Researcher: Two chains to start from. The first is the target, a DUF6306 domain-containing protein from Bacillales, possibly just one domain of it. The second is an 80-residue minibinder, our first parent sequence.
Target: MRDLIGTCIRCQKDIYCTDGFFNGITLESGNNLCLVCKDQDPFVEILNRLLEAEKSGVAVLDDLLKTYPSSGLEDSFVQVKEDESWSCQGLIHSIQREGGTVSKEIGDFIEKVRALPSLKEKLALLNKGQAWVARKIDEAISYGMDTRTRTFLLEMKKRHEQNIDKMEQHI
Starting binder: RRKYYFIFAFRFRKGGRVRLLRIPISVDNKDMSPRDERRYLMFRVRKRLRRFRDILSDEESRDILRRFRKFLRRVRFLDR

A model of the two together, with the target as the first chain:
Amino acid sequence: MRDLIGTCIRCQKDIYCTDGFFNGITLESGNNLCLVCKDQDPFVEILNRLLEAEKSGVAVLDDLLKTYPSSGLEDSFVQVKEDESWSCQGLIHSIQREGGTVSKEIGDFIEKVRALPSLKEKLALLNKGQAWVARKIDEAISYGMDTRTRTFLLEMKKRHEQNIDKMEQHI
Amino acid sequence: RRKYYFIFAFRFRKGGRVRLLRIPISVDNKDMSPRDERRYLMFRVRKRLRRFRDILSDEESRDILRRFRKFLRRVRFLDR
Repeated sequence: MRDLIGTCIRCQKDIYCTDGFFNGITLESGNNLCLVCKDQDPFVEILNRLLEAEKSGVAVLDDLLKTYPSSGLEDSFVQVKEDESWSCQGLIHSIQREGGTVSKEIGDFIEKVRALPSLKEKLALLNKGQAWVARKIDEAISYGMDTRTRTFLLEMKKRHEQNIDKMEQHI
Repeated sequence: RRKYYFIFAFRFRKGGRVRLLRIPISVDNKDMSPRDERRYLMFRVRKRLRRFRDILSDEESRDILRRFRKFLRRVRFLDR
């Protein structure tokens, strides 16, 4: 039945009916996912890995503010924390919009940062983490997605790049 | 709760229009076994087909339900 052909937002393949049923789902956005991409969606997996990393990043910035209250970097730490919190909320909304299930896990990045003895070493690892986020966003934007999700991810990447530059001065 | 939809397209009577049956599914439903979720979806479809009694014979309705049950067995993400 070809009069109900839709296109998978993720893989861009046409979706056909089998036995009268569309071999996909329609999201509230109006976007379609084929059953294969709904079942195994590498884009949603990347978004969840980013979310887990950003949750851990918020915890890192909380630790830095508590551990180094007189570093002279407090305003910078607050700004980065605000950007990472904003990233968490945007990722949650994006995952839900894209048909995924939001991960409840938190990444282990906080434990790695806590193990380092000096502020300079912690900031160097933080910047490596932020660079990893920017690269994962580049990977994510190679997939098809809702326009609102793309706009969010590009802004998220921009904020991470700006925060990397800001922190590089103190490493 | 977030929802997404299965779509069933069916044509009835010679030259009849294509009708869309949208079957909502919760995105984050963790409280139901795959078997129970499939049973619930079958119930939802049966209930909605009652709205089409004027244009679907009993045989056509049973055929749609049979095809939907077969389709649901192939939907792997319900098994998670």
Where do they meet?

Modeller: In the model, the binder's first strand pairs with the target's strand around Gly24 to Leu27 and the loop before it. Binder Tyr5, Ile7 and Ala9 make backbone hydrogen bonds with target Thr26, Phe22 and Gly20. Binder Phe68 and Phe71, on its second helix, rest on target Phe21. The binder's tail, mainly Phe77 and Arg80, meets target Leu35, Lys38 and Asp39. All of this, structures and binding effects alike, is computed, not measured in a laboratory.

Researcher: The first candidate is a single substitution, Lys70His, on the binder's second helix. Lys70 has no steady contact with the target. Does changing it matter?

Modeller: It is expected to hurt, so the parent sequence stays. The histidine version settles into no reliable docked arrangement, leaving no new contacts to read. The old contacts don't explain the drop either.

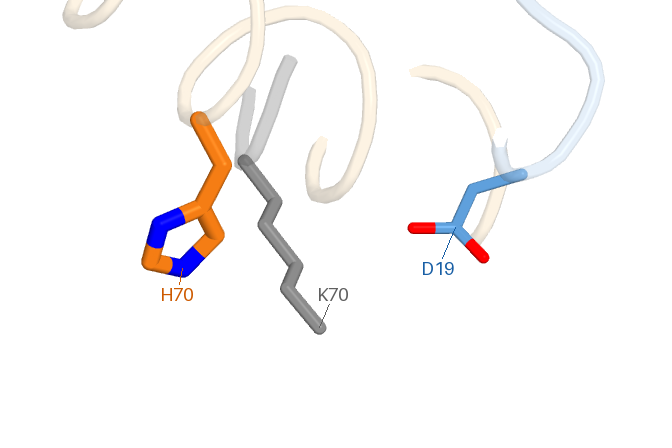
Lys70His in close-up, with the old side chain gray, the new one orange and target residue Asp19 blue. The close-ups each come from a single predicted structure, whose polar contacts are dashed; the text counts only contacts that most of the models share.

Researcher: Next, three substitutions together: Lys3Arg, Ala9Pro and Asp28Glu. Lys3 lies against target Glu28, Ala9 shares backbone hydrogen bonding with target Gly20, and Asp28 touches nothing steadily.

Modeller: Computed binding goes down, and the parent sequence is kept. The model no longer places the binder dependably. Proline is a poor fit for a strand held by backbone hydrogen bonds, which may be part of the reason, but the three changes can't be separated.

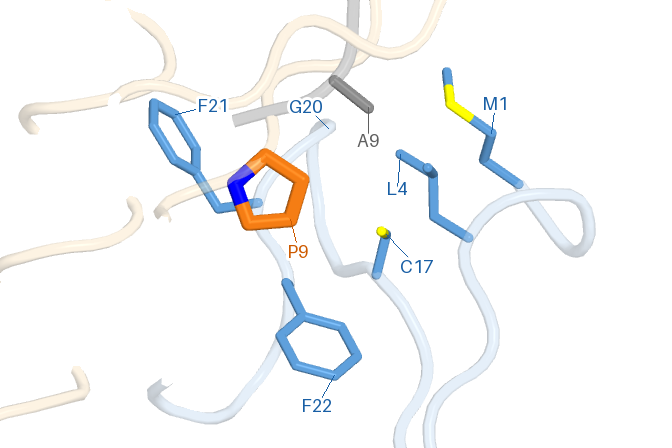
Ala9Pro laid onto the earlier design's pose, with target residues Met1, Leu4, Cys17, Gly20, Phe21 and Phe22.

Researcher: What about Lys3Leu, Phe68Leu and Phe77Trp on that same parent? Lys3 is the residue against target Glu28. Phe68 covers target Phe21, and Phe77 reaches target Ile25, Leu35, Lys38 and Asp39, with a backbone hydrogen bond to Asp39.

Modeller: This candidate is expected to hurt, and it is not carried forward. Its contacts can't be read with any confidence. One possible cause is that leucine at position 3 gives up a positive charge beside an acidic target residue, though any of the three could be responsible.

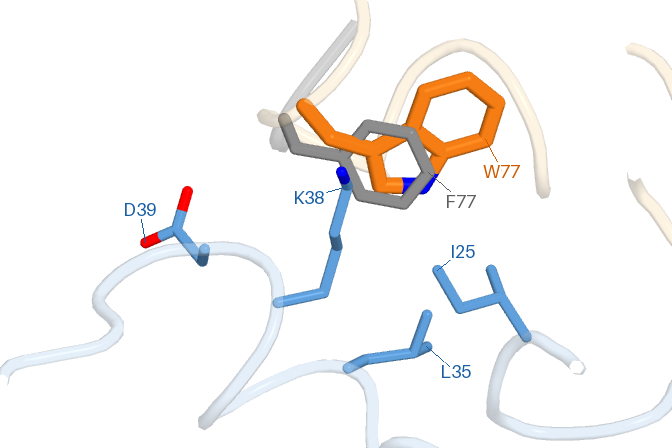
Phe77Trp in close-up, with target residues Ile25, Leu35, Lys38 and Asp39.

Researcher: Now Phe8Asn with Arg11Tyr, both on the first strand. Phe8 sits over target Gly20 and Phe21, and Arg11 forms a salt bridge with target Asp3.

Modeller: The prediction is again for weaker binding, so the parent sequence is unchanged. No trustworthy pose emerges. Asparagine lacks the aromatic ring that lay against Phe21, and tyrosine lacks the charge that paired with Asp3; either loss could contribute.

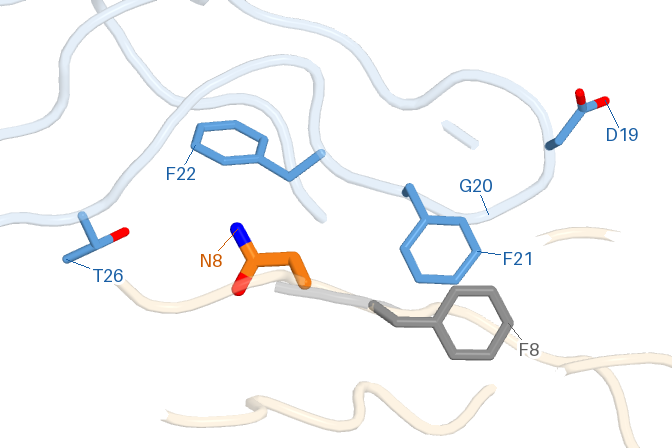
Phe8Asn laid onto the earlier design's pose, with target residues Asp19, Gly20, Phe21, Phe22 and Thr26.

Researcher: Suppose the helix and tail change instead: Lys70Phe, Arg74Glu and Arg80Ala. Neither Lys70 nor Arg74 holds a steady contact, while Arg80 has a salt bridge with target Asp39 and a hydrogen bond to its backbone.

Modeller: Computed binding goes down, and the parent sequence remains. The docked position is uncertain. Alanine can't form Arg80's salt bridge, a likely cost, but the other two substitutions may matter as well.

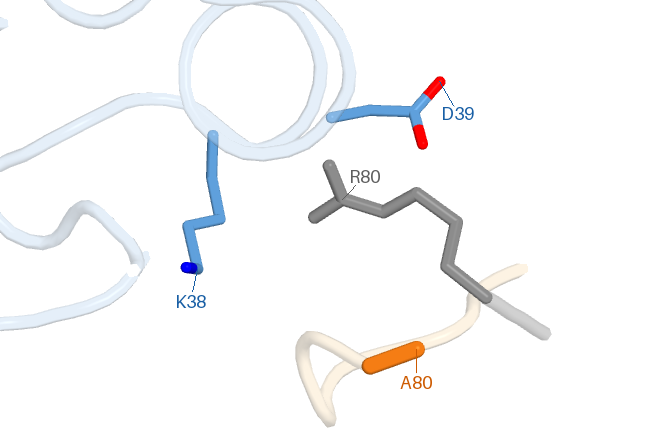
Arg80Ala laid onto the earlier design's pose, with target residues Lys38 and Asp39.

Researcher: Here is a small one: Tyr4Phe alone, which removes a single hydroxyl. Tyr4 lies on target Ile25, Leu27 and Lys38.

Modeller: Even so, it is expected to hurt, and Tyr4 stays. The model finds no dependable pose. Since nothing else changed, the hydroxyl seems to matter, but the parent's contacts show no hydrogen bond that would say why.

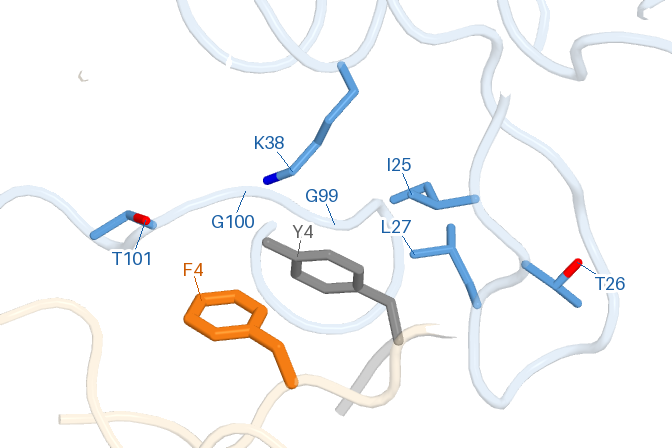
Tyr4Phe laid onto the earlier design's pose, with target residues Ile25, Thr26, Leu27, Lys38, Gly99, Gly100 and Thr101.

Researcher: And Ile7Val, Lys70Glu and Arg76Ile? Ile7 packs against target Phe22 and pairs with it through the backbone. Lys70 is free of steady contacts, and Arg76 only grazes target Asp39.

Modeller: Binding is predicted to weaken, and none of the three is adopted. The interface can't be resolved reliably. Valine is smaller than isoleucine and may cover Phe22 less well, but the shared blame can't be divided.

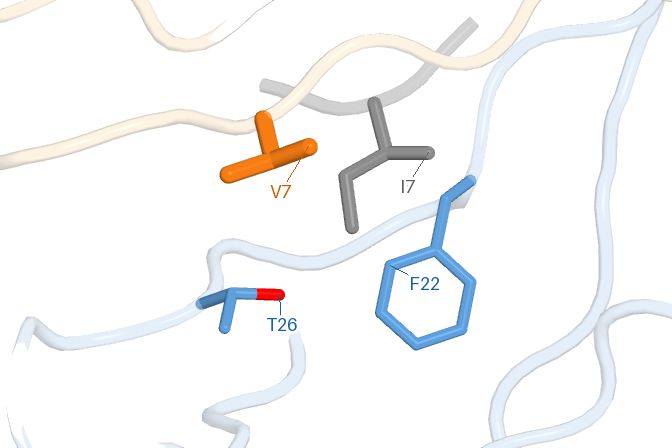
Ile7Val laid onto the earlier design's pose, with target residues Phe22 and Thr26.

Researcher: Try a larger ring: Phe71Trp, alongside Arg76His. Phe71 sits between target Phe21 and Leu35, and Arg76 has that slight touch on Asp39.

Modeller: Computed binding goes down here too, leaving the parent sequence in place. The new side chains have no settled location against the target. Tryptophan may be too bulky for the space Phe71 fills, though the histidine could also play a part.

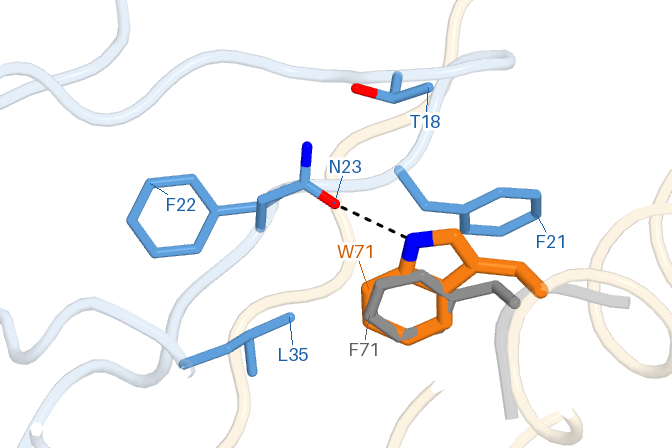
Phe71Trp in close-up, with target residues Thr18, Phe21, Phe22, Asn23 and Leu35.

Researcher: Lys30Asn and Phe68Ile come next. Lys30, in a loop, has a marginal contact with target Thr101; Phe68 is the ring on target Phe21.

Modeller: The pair is expected to hurt, so both original residues stay. The prediction offers no firm pose. Isoleucine is greasy but not aromatic, so a lost ring-to-ring contact with Phe21 is a plausible factor.

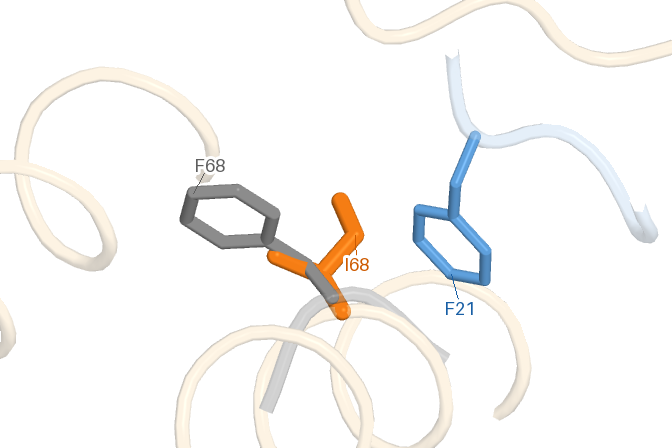
Phe68Ile in close-up, with target residue Phe21.

Researcher: What if position 68 becomes charged? The candidate is Phe68Lys with Arg80His, so it alters both the ring on target Phe21 and the arginine bound to target Asp39.

Modeller: Predicted binding falls, and the parent sequence holds. Again the pose is too uncertain to give contacts. A charged lysine is a poor replacement for an aromatic ring against Phe21, and histidine is a weaker positive partner for Asp39; the two effects are not isolated.

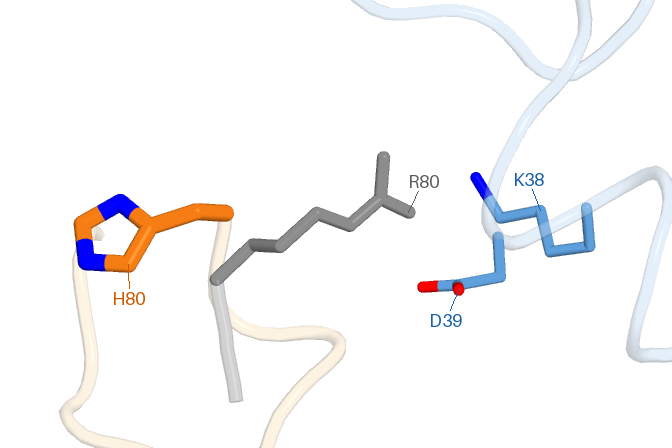
Arg80His laid onto the earlier design's pose, with target residues Lys38 and Asp39.

Researcher: At the binder's start, Arg2Asn is a lone substitution. Arg2 lies against target Gln96.

Modeller: Computed binding goes up by a large margin, and Arg2Asn enters the parent sequence. Asn2 still rests on Gln96. Elsewhere, binder Arg67 now reaches target Phe21 and Arg74 hydrogen-bonds to target Asn23, although binder Lys30 comes near target Lys104, a like-charge pairing. A compact, neutral, polar side chain may simply suit Gln96 better than a long charged one.

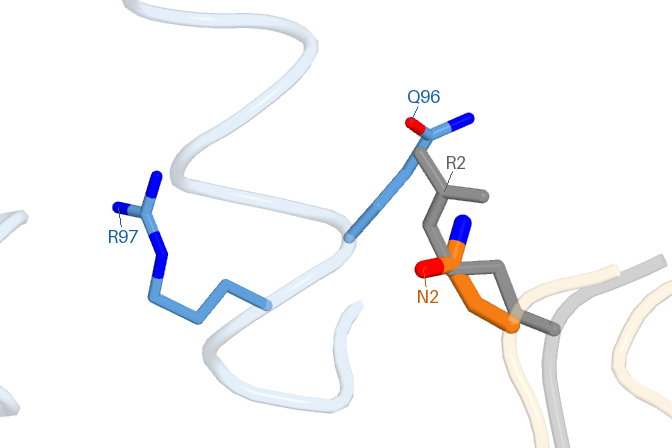
Arg2Asn in close-up, with target residues Gln96 and Arg97.

Researcher: On this new parent, take Phe8Tyr, Ala9Met and Arg76Pro together. Phe8 covers target Gly20 and Phe21. Ala9 touches target Leu4 and keeps its backbone hydrogen bonding with Gly20. Arg76 now packs against target Asp39.

Modeller: The trio is expected to help, and all three are carried forward. Tyr8 keeps the contacts with Gly20 and Phe21, Met9 reaches target Ile5 while holding the backbone link to Gly20, and Pro76 stays on Asp39. Asn2 trades Gln96 for a hydrogen bond to the backbone of target Gly100. Phe77 gains Leu35 but loses Ile25, and the Lys30–Lys104 clash of charges disappears. Methionine offers more greasy surface than alanine, which may help, but no single change can claim the gain.

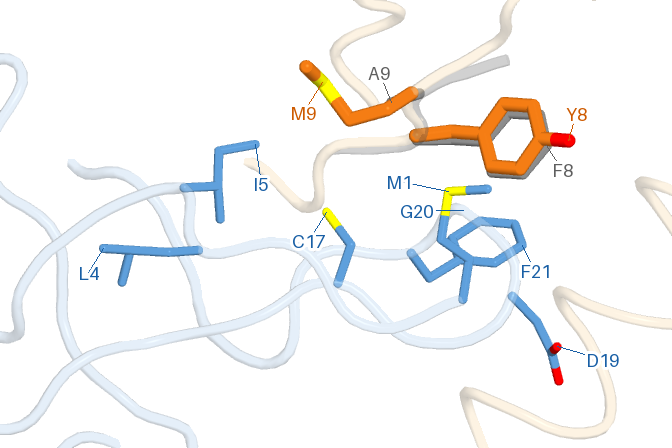
Phe8Tyr and Ala9Met in close-up, with target residues Met1, Leu4, Ile5, Cys17, Asp19, Gly20 and Phe21.

Researcher: Now Val18Arg and Asn29Glu, on the second strand and the loop after it. Neither old residue has a steady contact with the target.

Modeller: Computed binding goes up again, and both substitutions join the parent sequence. Glu29 forms a salt bridge with target Lys38, while Arg18 still touches nothing steadily. The opposite charges at Glu29 and Lys38 are the likelier source of the gain, though the two weren't tested apart.

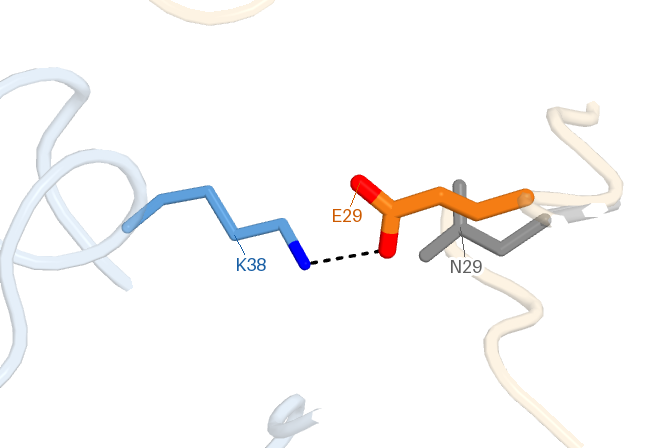
Asn29Glu in close-up, with target residue Lys38.

Researcher: With that parent, what does Tyr4Phe do when joined by Ile7Gly? Tyr4 lies on target Ile25 and Lys38, and Ile7 has its backbone hydrogen bonding with target Phe22.

Modeller: It is expected to hurt badly, so both are left out. Yet the contacts look largely intact: Phe4 touches Ile25, Leu27 and Lys38, Gly7 keeps the backbone link, and Pro76 adds Leu35. The visible loss is the salt bridge between Glu29 and Lys38. That may contribute, but the contacts don't fully account for so large a fall.

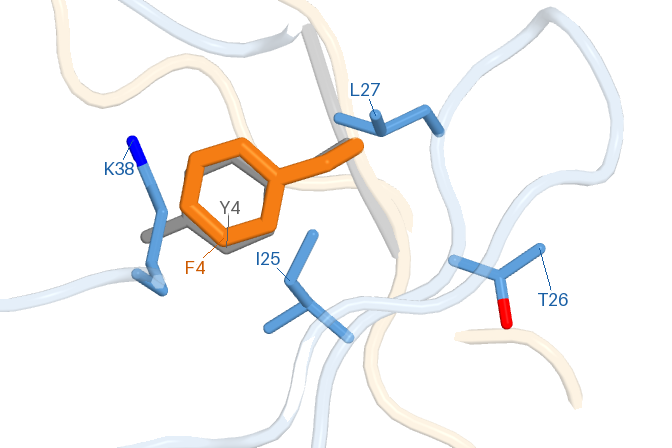
Tyr4Phe in close-up, with target residues Ile25, Thr26, Leu27 and Lys38.

Researcher: Last, Asn2Arg, Tyr5Phe and Pro76Arg. Asn2 has slight contact with target Gly100 and Thr101, Tyr5 pairs through its backbone with target Thr26, and Pro76 packs on target Asp39.

Modeller: Computed binding goes down sharply, and the parent sequence stands. The docked pose is no longer dependable. Restoring arginine at position 2 brings back the bulk and charge whose removal had helped, a reasonable suspect, but Tyr5Phe and Pro76Arg are mixed in.

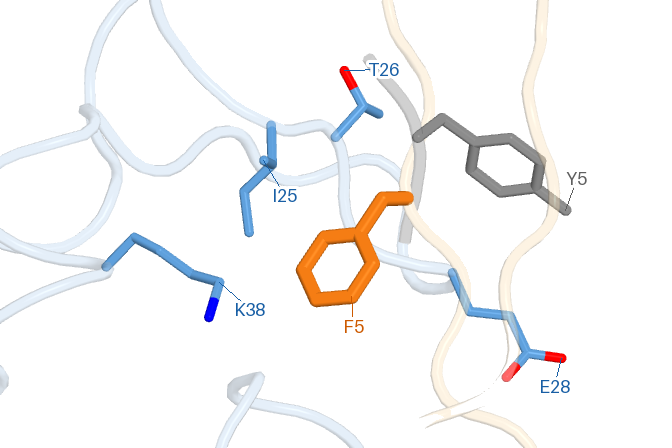
Tyr5Phe in close-up, with target residues Ile25, Thr26, Glu28 and Lys38.

Researcher: So which sequence is the overall best?

Modeller: The one carrying Arg2Asn, Phe8Tyr, Ala9Met, Arg76Pro, Val18Arg and Asn29Glu. Its computed binding is far better than the starting design's, and its predicted interface is confident.
Final binder: RNKYYFIYMFRFRKGGRRRLLRIPISVDEKDMSPRDERRYLMFRVRKRLRRFRDILSDEESRDILRRFRKFLRRVPFLDR

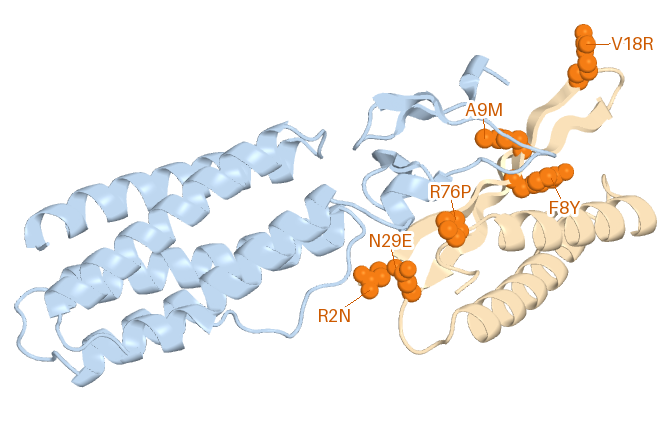
The whole final complex, with the target pale blue, the binder pale orange and the side chains that differ from the start shown as orange spheres.

Researcher: What does this target want from a binder?

Modeller: The predictions favor a first strand that keeps its backbone hydrogen bonds to target Phe22, Gly20 and Thr26, from binder positions 7, 9 and 5. Position 4 favors tyrosine: phenylalanine did worse alone and again beside Ile7Gly. Position 7 seems to want isoleucine, since the smaller valine and glycine both sat in losing combinations.

Against target Phe21, aromatic residues look best at positions 8, 68 and 71. Tyrosine at 8 was part of a gain, while leucine, isoleucine and lysine at 68 all came with losses, as did the bulkier tryptophan at 71.

Around target Lys38 and Asp39, charge should be matched: an acid at position 29 for Lys38, and arginine at 80 for Asp39, where alanine and histidine both appeared in weaker candidates. Keep Phe77 nearby, and proline at 76 is compatible. Lysine at position 3 suits target Glu28.

At position 2, small, neutral, polar asparagine has the clearest support, because it was tested alone. Avoid arginine there, proline in the pairing strand, and swaps at Lys70, where histidine alone already hurt for reasons the contacts don't show. Most other lessons come from combined substitutions, so they are leads, not settled rules.